User: The target is a Cro family DNA-binding transcriptional regulator from Francisella, possibly just one domain of it.

Target sequence: MYGKMTQQQLVNLFGKQKKISDVIFRKKSAVSQWGKTGVPADCQRIFYYMTNGKLIPSPDVPYVPIEEIQQLLKDKGVI

Starting minibinder: SLLSSIPSMSDRELAEAMYLAVLGEAILARRTGDRAALKSRAFRRRYRAVRRLFKKVGLPGSRMEVLDAFI

Predicted structure:
């Protein structure tokens, strides 16, 4: 059960803090601080989408589920 | 390229994932009334990256039109 998205989970998945910072267009120094400060909410949502739902945002972080977006796109006839 | 540095993702997979990320953020911003999120530098950079990736891999403009309607 994923209760909170952590820097360690992102490092485990991407291997290097530099690769994490490249995905979100943030400085590597900002990523290194997440071990203490926590992953920002907007970044958690980005990594939810980038991992196709493998990593889930913390319970207090609002987001639009991938399934809902896919249904929207189907309703619009673009997928 | 920098966008292809994400492990195990092709350019097409990256374009699809980044598209979901940008569209998901735009929908959320609309639902919560957070127009500032749509104008942030980080959001605009990701949006531009999605446009570049769609052109690069040949994904259809009709999907970009859906995204543009939310921003």
């Amino acid at each position: 059960m994923y209760g909170k998205m952590t820097q360690q989970q992102l490092v485990n998945l991407f291997g290097k803090q530099k690769k994490i910072s490249d995905v979100i267009f943030r400085k590597k120094s900002a990523v290194s601080q997440w071990g203490k400060t926590g992953v920002p909410a907007d970044c958690q949502r980005i990594f939810y989408y980038m991992t196709n739902g493998k990593l889930i945002p913390s319970p207090d972080v609002p987001y639009v589920p991938i399934e809902e977006i896919q249904q929207l796109l189907k309703d619009k006839g673009v997928i | 390229s920098l966008l292809s540095s994400i492990p195990s993702m092709s350019d097409r997979e990256l374009a699809e994932a980044m598209y979901l990320a940008v569209l998901g953020e735009a929908i959320l911003a609309r639902r919560t009334g957070d127009r500032a999120a749509l104008k942030s530098r980080a959001f605009r950079r990701r949006y531009r990256a999605v446009r570049r990736l769609f052109k690069k891999v040949g994904l259809p403009g009709s999907r970009m039109e859906v995204l543009d309607a939310f921003i």

Model: Everything said here about structures and binding comes from computational predictions, not measurements.

User: Should p.Ile6Met in the binder be considered a gain-of-binding change?

Model: No, predicted binding is neutral. Ile6, in the binder's opening loop, rests against the target's Phe14 and Val23. Methionine is also hydrophobic, but keeps only the Phe14 contact. The starting design stays in place.

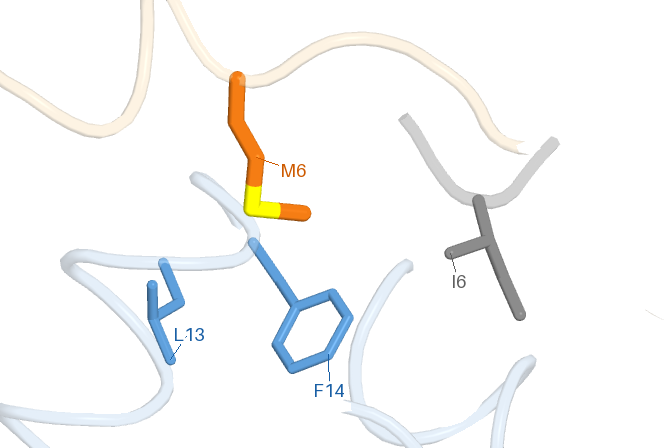
The p.Ile6Met change near target Leu13 and Phe14, with the old side chain gray, the new one orange and target residues blue. Throughout, dashed lines are the polar contacts of just the one model drawn; some don't hold up in repeat predictions, and the text doesn't count them.

User: Suppose someone swapped in p.Met9Ala and p.Tyr19Leu. Would that be an upgrade?

Model: No, the prediction is more of a wash. The binder's loop residue Met9 grazes target Met50, and its Tyr19, in helix 1, lies against target Leu73. Neither smaller replacement makes a steady contact, and the pose shifts, so those contacts seem dispensable. The pair is left behind.

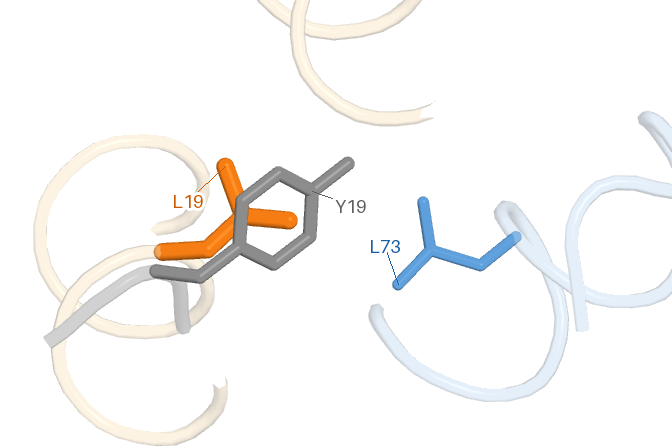
The p.Tyr19Leu change beside target Leu73.

User: With p.Leu28Tyr, would you call the result a stronger or weaker binder?

Model: Stronger, as modelled. Both residues sit in binder helix 1 against the target's Arg45 and Pro62, while binder Glu25 stops packing against that arginine. With the partners unchanged, the gain may come from fit, since a flat aromatic ring suits both a proline ring and an arginine side chain. This becomes the best design so far, and the next change builds on it.

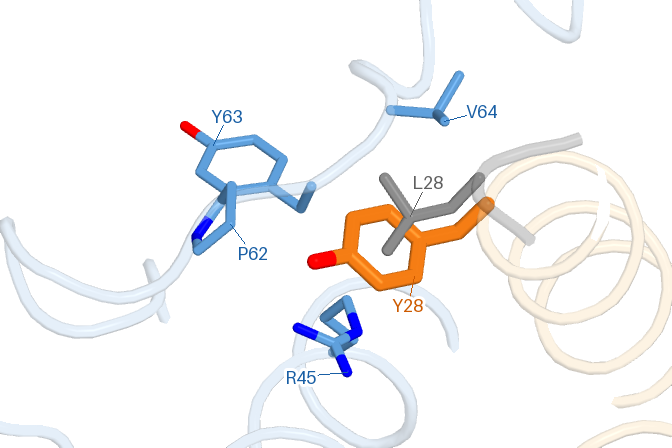
The p.Leu28Tyr change with target Arg45, Pro62, Tyr63 and Val64.

User: Does p.Pro7Gly reduce how well the binder holds on?

Model: No, the predicted hold is essentially unaffected. Pro7, in the binder's loop, only brushes target Lys19, and glycine has no steady contact, so there seems little to lose. The change is not kept.

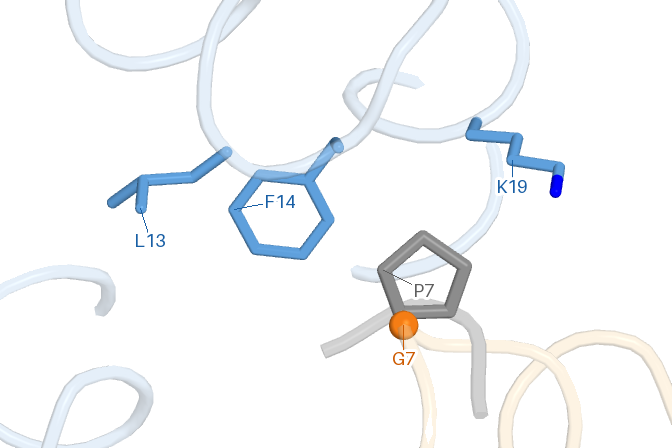
The p.Pro7Gly change near target Leu13, Phe14 and Lys19.

User: Does p.Leu2Phe favour binding or disfavour it?

Model: Neither, the predictions suggest. Near the start of the binder's chain, Leu2 touches target Leu13, whereas phenylalanine settles against target Lys54. One contact replaces another, and the best design so far stands.

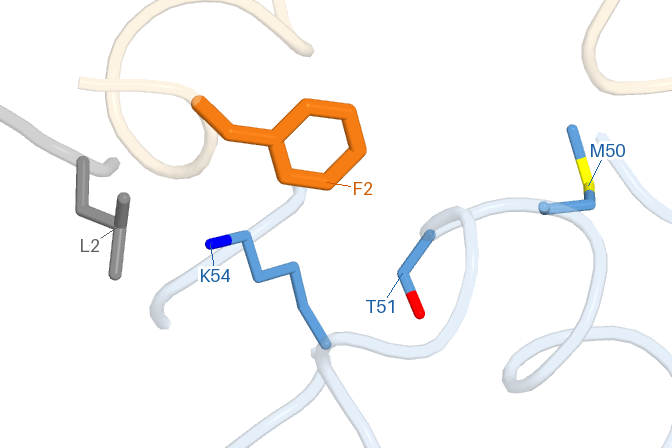
The p.Leu2Phe change with target Met50, Thr51 and Lys54.

User: Is p.Leu3Ile likely to strengthen binding?

Model: No, it is predicted to be neutral. The binder's loop residue Leu3 skims target Leu13 and Phe14, and isoleucine has no lasting contact. Elsewhere, binder Ala21 picks up target Ile46 without evident benefit. Leu3 stays.

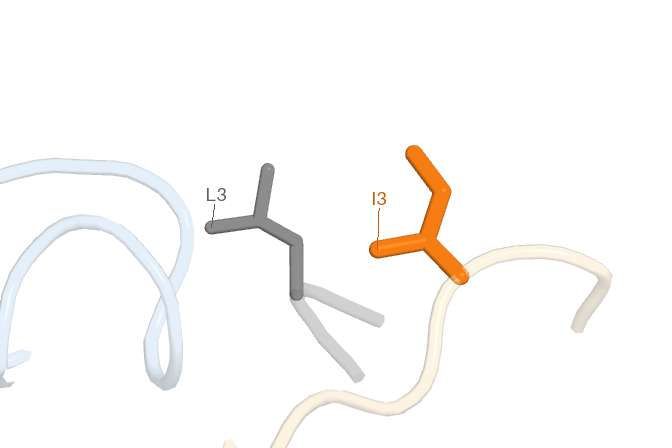
A close-up of p.Leu3Ile, with no target residue near enough to be drawn.

User: Do p.Arg31Leu and p.Arg45Tyr together count as a gain of binding?

Model: No, computed binding is about level. Binder Arg31, in helix 1, forms a salt bridge with target Glu68. Leucine cannot, and only grazes target Val64, which binder Ile27 stops touching. In binder helix 3, tyrosine lies against target Phe25 as arginine does. The salt bridge looks expendable, unless the tyrosine compensates. Neither change is adopted.

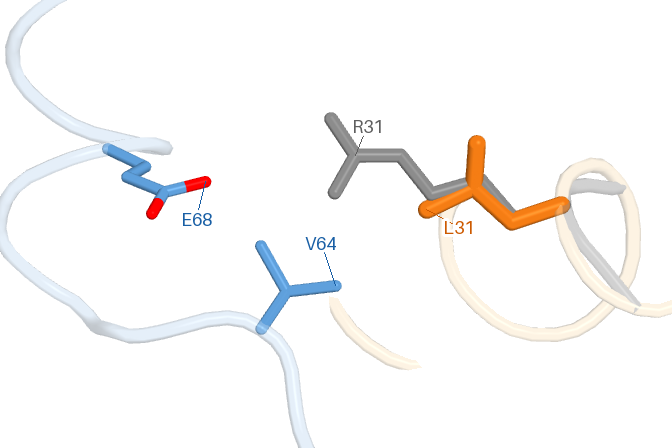
The p.Arg31Leu change with target Val64 and Glu68.

User: Would swapping in p.Gly24Phe be an upgrade?

Model: No, it is a large predicted downgrade. Gly24, in binder helix 1, lies just within reach of the target's Tyr49, Val64 and Ile69. Phenylalanine presses against target Tyr49, Ile66 and Ile69, while binder Ile27 loses target Val64 and binder Ala21 gains target Ile46. The hydrophobic partners look suitable, but the ring probably needs more room than there is and disturbs how the helix sits. Glycine stays.

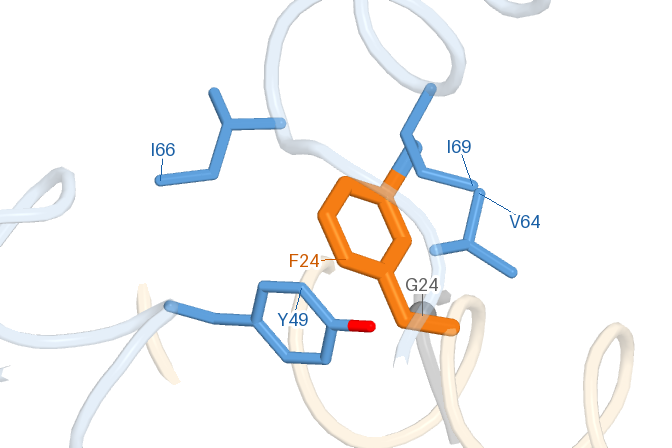
The p.Gly24Phe change among target Tyr49, Val64, Ile66 and Ile69.

User: Would p.Ala21Met with p.Arg46Leu make a stronger or weaker binder?

Model: Much weaker, by prediction. In binder helix 1, methionine keeps alanine's contacts with target Tyr49 and Met50 and adds Ile46. In helix 3, binder Arg46 hydrogen-bonds to the backbone of target Ile24 and lies against Ile24, Phe25 and Ile46, despite the like charge of target Arg26 nearby. Leucine retains only Phe25. The lost hydrogen bond or crowding by methionine could be responsible, and both changes are dropped.

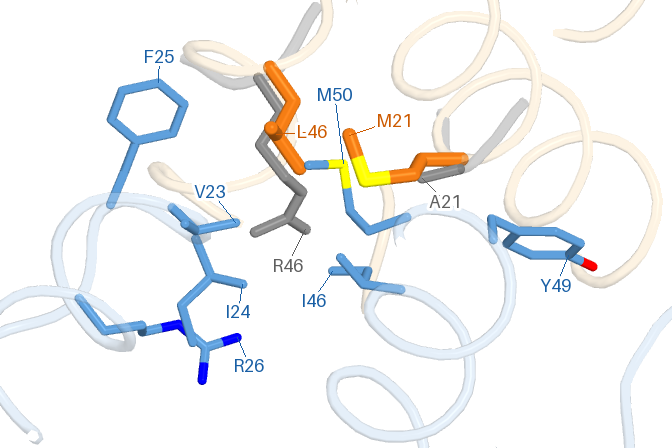
The p.Arg46Leu and p.Ala21Met changes with target Ile24, Phe25, Arg26, Ile46, Tyr49 and Met50.

User: Do p.Leu2Tyr, p.Leu14Val and p.Tyr19His loosen the hold?

Model: No, the modelled hold is much the same. Binder position 2 loses target Leu13, position 14 in helix 1 loses its faint touch on target Met50, and His19 only skims target Leu73. New contacts, from binder Met18 to target Phe25 and binder Val66 to target Leu72, may offset this. The set is not carried forward.

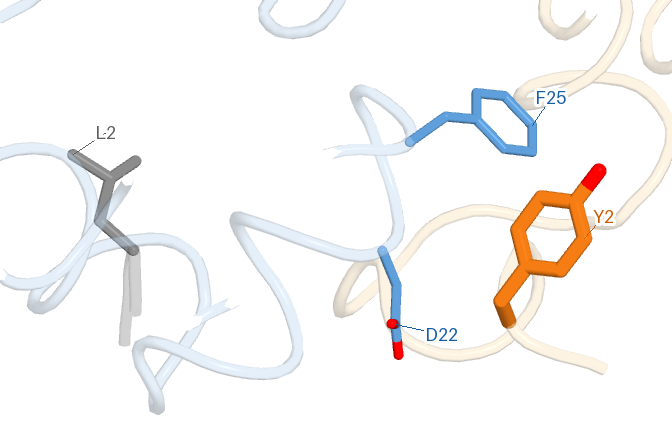
The p.Leu2Tyr change with target Asp22 and Phe25.

User: Do p.Leu2Lys and p.Pro7Ala favour binding or disfavour it?

Model: Neither, going by the predictions. In the binder's loop, lysine gives up leucine's contact with target Leu13. Alanine brushes target Lys19, as proline does, along with Leu13 and Phe14. Position 2 appears to tolerate quite different side chains. The best design so far still carries only p.Leu28Tyr.

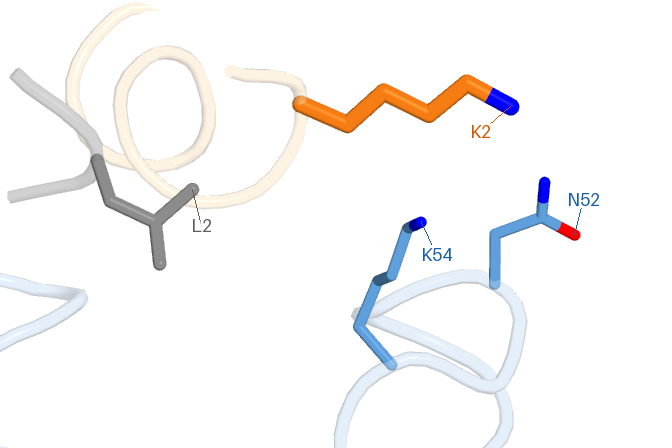
The p.Leu2Lys change with target Asn52 and Lys54.

User: Are p.Ala42Ser and p.Ala49Lys likely to strengthen binding?

Model: Yes, that is the prediction. Both sit in binder helix 3. Ala42 hardly reaches the target's Phe25 and Arg26, whereas serine, with its added hydroxyl, hydrogen-bonds to Arg26. Lys49 rests on target Phe25 as alanine does, perhaps offering the ring more surface. Either could supply the gain, and both join Tyr28 in the best design so far.

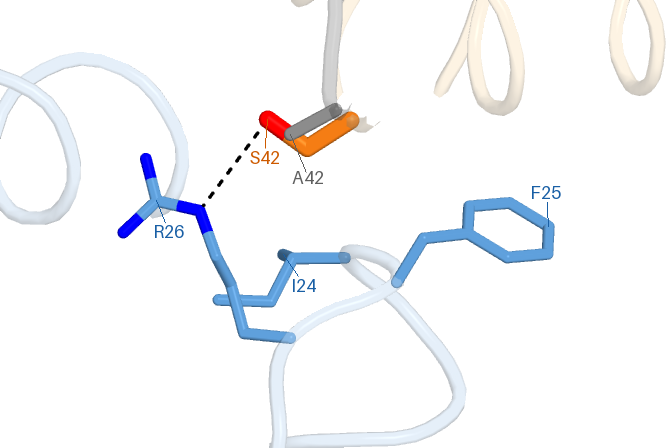
The p.Ala42Ser change with target Ile24, Phe25 and Arg26.

User: Should p.Ala17Trp, p.Glu25Leu and p.Arg63Trp be considered a gain of binding?

Model: No, they come out neutral in the predictions. In binder helix 1, Ala17 touches target Met50, and tryptophan adds Leu13, Phe14 and Thr51. Binder Leu25 keeps glutamate's contact with target Ile46, and Trp63, in helix 4, keeps arginine's with target Val78 and Ile79. Among other shifts, binder Leu20 trades target Tyr49 and Ile66 for Asn52, so the bulk may rearrange packing without improving it. None is kept.

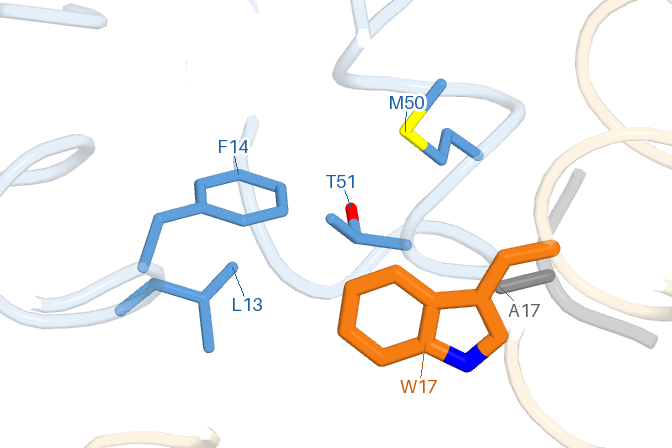
The p.Ala17Trp change with target Leu13, Phe14, Met50 and Thr51.

User: Suppose someone swapped in p.Ile6Val, p.Tyr19Thr and p.Lys49Glu. Is that an upgrade?

Model: No, a steep downgrade is predicted. The binder's shorter Val6 keeps target Phe14 but loses Leu13, and its Thr19 loses target Leu73. Binder Glu49 still meets target Phe25, but a negative charge suits an aromatic face less than lysine does. The hydrogen bond from binder Ser42 to target Arg26 also disappears. Earlier designs tolerate losing the Tyr19 contact, which casts suspicion on the other two changes without isolating either. All are discarded.

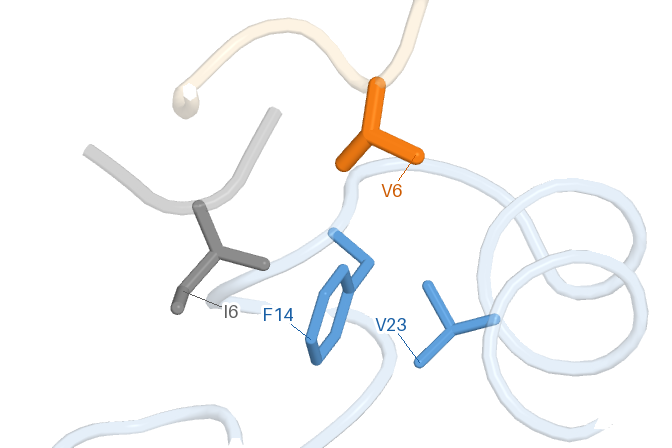
The p.Ile6Val change with target Phe14 and Val23.

User: With p.Leu2Phe, p.Ile6Met and p.Pro7Gly together, is the binder stronger or weaker?

Model: Stronger, according to the predictions. Binder Met6 keeps isoleucine's contacts with target Leu13 and Phe14 and adds Met50. Gly7 gives up proline's contact with Phe14, but both Met6 and Gly7 now form backbone-to-backbone hydrogen bonds with Leu13. Binder Phe2 grazes Leu13, where leucine has no steady contact in the best design so far.

Each change is neutral alone in an earlier background, so they may cooperate or depend on the changes kept since. Glycine plausibly helps by freeing the loop and supplying the backbone NH that proline lacks. All three are carried forward, although binder Leu20 and Ala21 lose some packing.

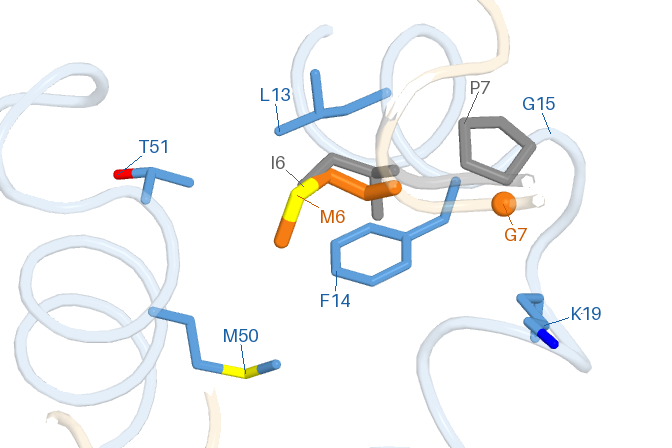
The p.Ile6Met and p.Pro7Gly changes with target Leu13, Phe14, Gly15, Lys19, Met50 and Thr51.

User: Does p.Glu25Arg reduce the binder's hold?

Model: Yes, the predicted hold is reduced. Binder Glu25 lies against target Ile46, while arginine instead meets target Pro62 and Arg45, bringing two positive charges together. Binder Tyr28 loses target Arg45 and Val64, and binder Gly7 loses its hydrogen bond. Since uncharged leucine is tolerated here in an earlier combination, repulsion and disturbance of Tyr28 are likelier causes than losing the acid. Glu25 stays.

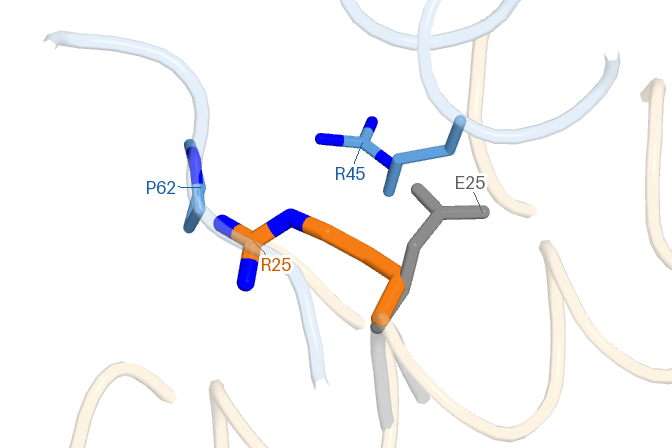
The p.Glu25Arg change with target Arg45 and Pro62.

User: Do p.Phe2Trp, p.Ser4Thr and p.Arg45Gln favour binding or disfavour it?

Model: Neither, as computed. The binder's Phe2 and Ser4 only skim target Leu13, and their replacements make no steady contact. Binder Gln45 lies against target Phe25 as arginine and tyrosine do, suggesting that this position needs no charge. The best design so far is unchanged.

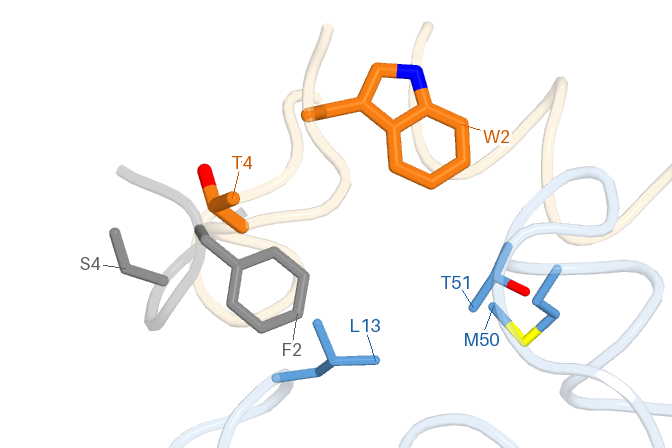
The p.Phe2Trp and p.Ser4Thr changes with target Leu13, Met50 and Thr51.

User: Are p.Arg46Ala and p.Val66Gln likely to strengthen binding?

Model: No, they are predicted to weaken it. Binder Ala46 keeps target Phe25 but loses arginine's packing and backbone hydrogen bond with target Ile24. In binder helix 4, Val66 touches target Lys76 and Val78, and polar glutamine trades Val78 for Leu73. Binder Gly7 also loses its hydrogen bond. Both designs that replace Arg46 fare worse, which suggests it matters, though each includes another change. Neither change is kept.

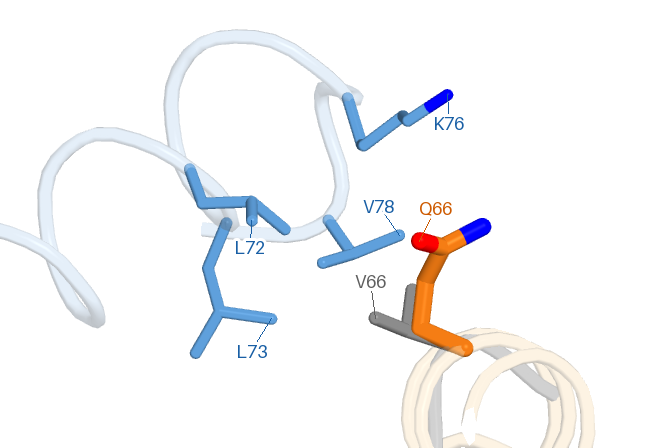
The p.Val66Gln change with target Leu72, Leu73, Lys76 and Val78.

User: Which design is best overall?

Model: The one combining p.Leu2Phe, p.Ile6Met, p.Pro7Gly, p.Leu28Tyr, p.Ala42Ser and p.Ala49Lys. Its predicted binding is far better than the starting design's, and its interface is modelled with confidence.

Final sequence: SFLSSMGSMSDRELAEAMYLAVLGEAIYARRTGDRAALKSRSFRRRYRKVRRLFKKVGLPGSRMEVLDAFI

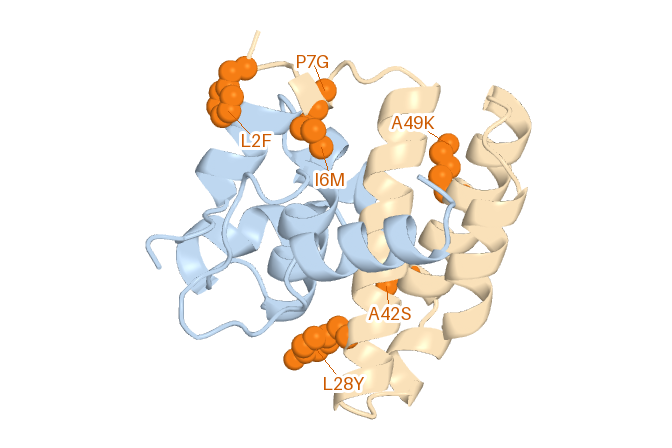
The whole final complex, with the target pale blue, the binder pale orange and side chains that differ from the start as orange spheres.

User: What does this target want from a binder?

Model: The predictions favour a largely hydrophobic interface with a few well-placed polar contacts. In helix 1, they favour aromatic Tyr28 against target Arg45, Pro62, Tyr63 and Val64, the only gain traced to a single change. Nearby, binder Leu23 and Ile27 cover target Ile69, Leu73 and Val64. In the loop, hydrophobic Met6 and flexible Gly7 pair with the backbone of target Leu13.

In helix 3, they favour long side chains around target Phe25, especially Arg46, which also reaches the backbone of target Ile24. Ser42 and Lys49 help as a pair, though the serine's hydrogen bond is not among the final design's main contacts. In helix 4, nonpolar Val66 and Phe70 meet target Val78 and Leu72. Binder positions 2 and 45 accept varied side chains.

The predictions argue against bulk at binder position 24 and positive charge at 25. Less certainly, because these changes come in combinations, they disfavour replacing Arg46, enlarging Ala21, shortening residue 6, or placing an acid at 49 or a polar side chain at 66.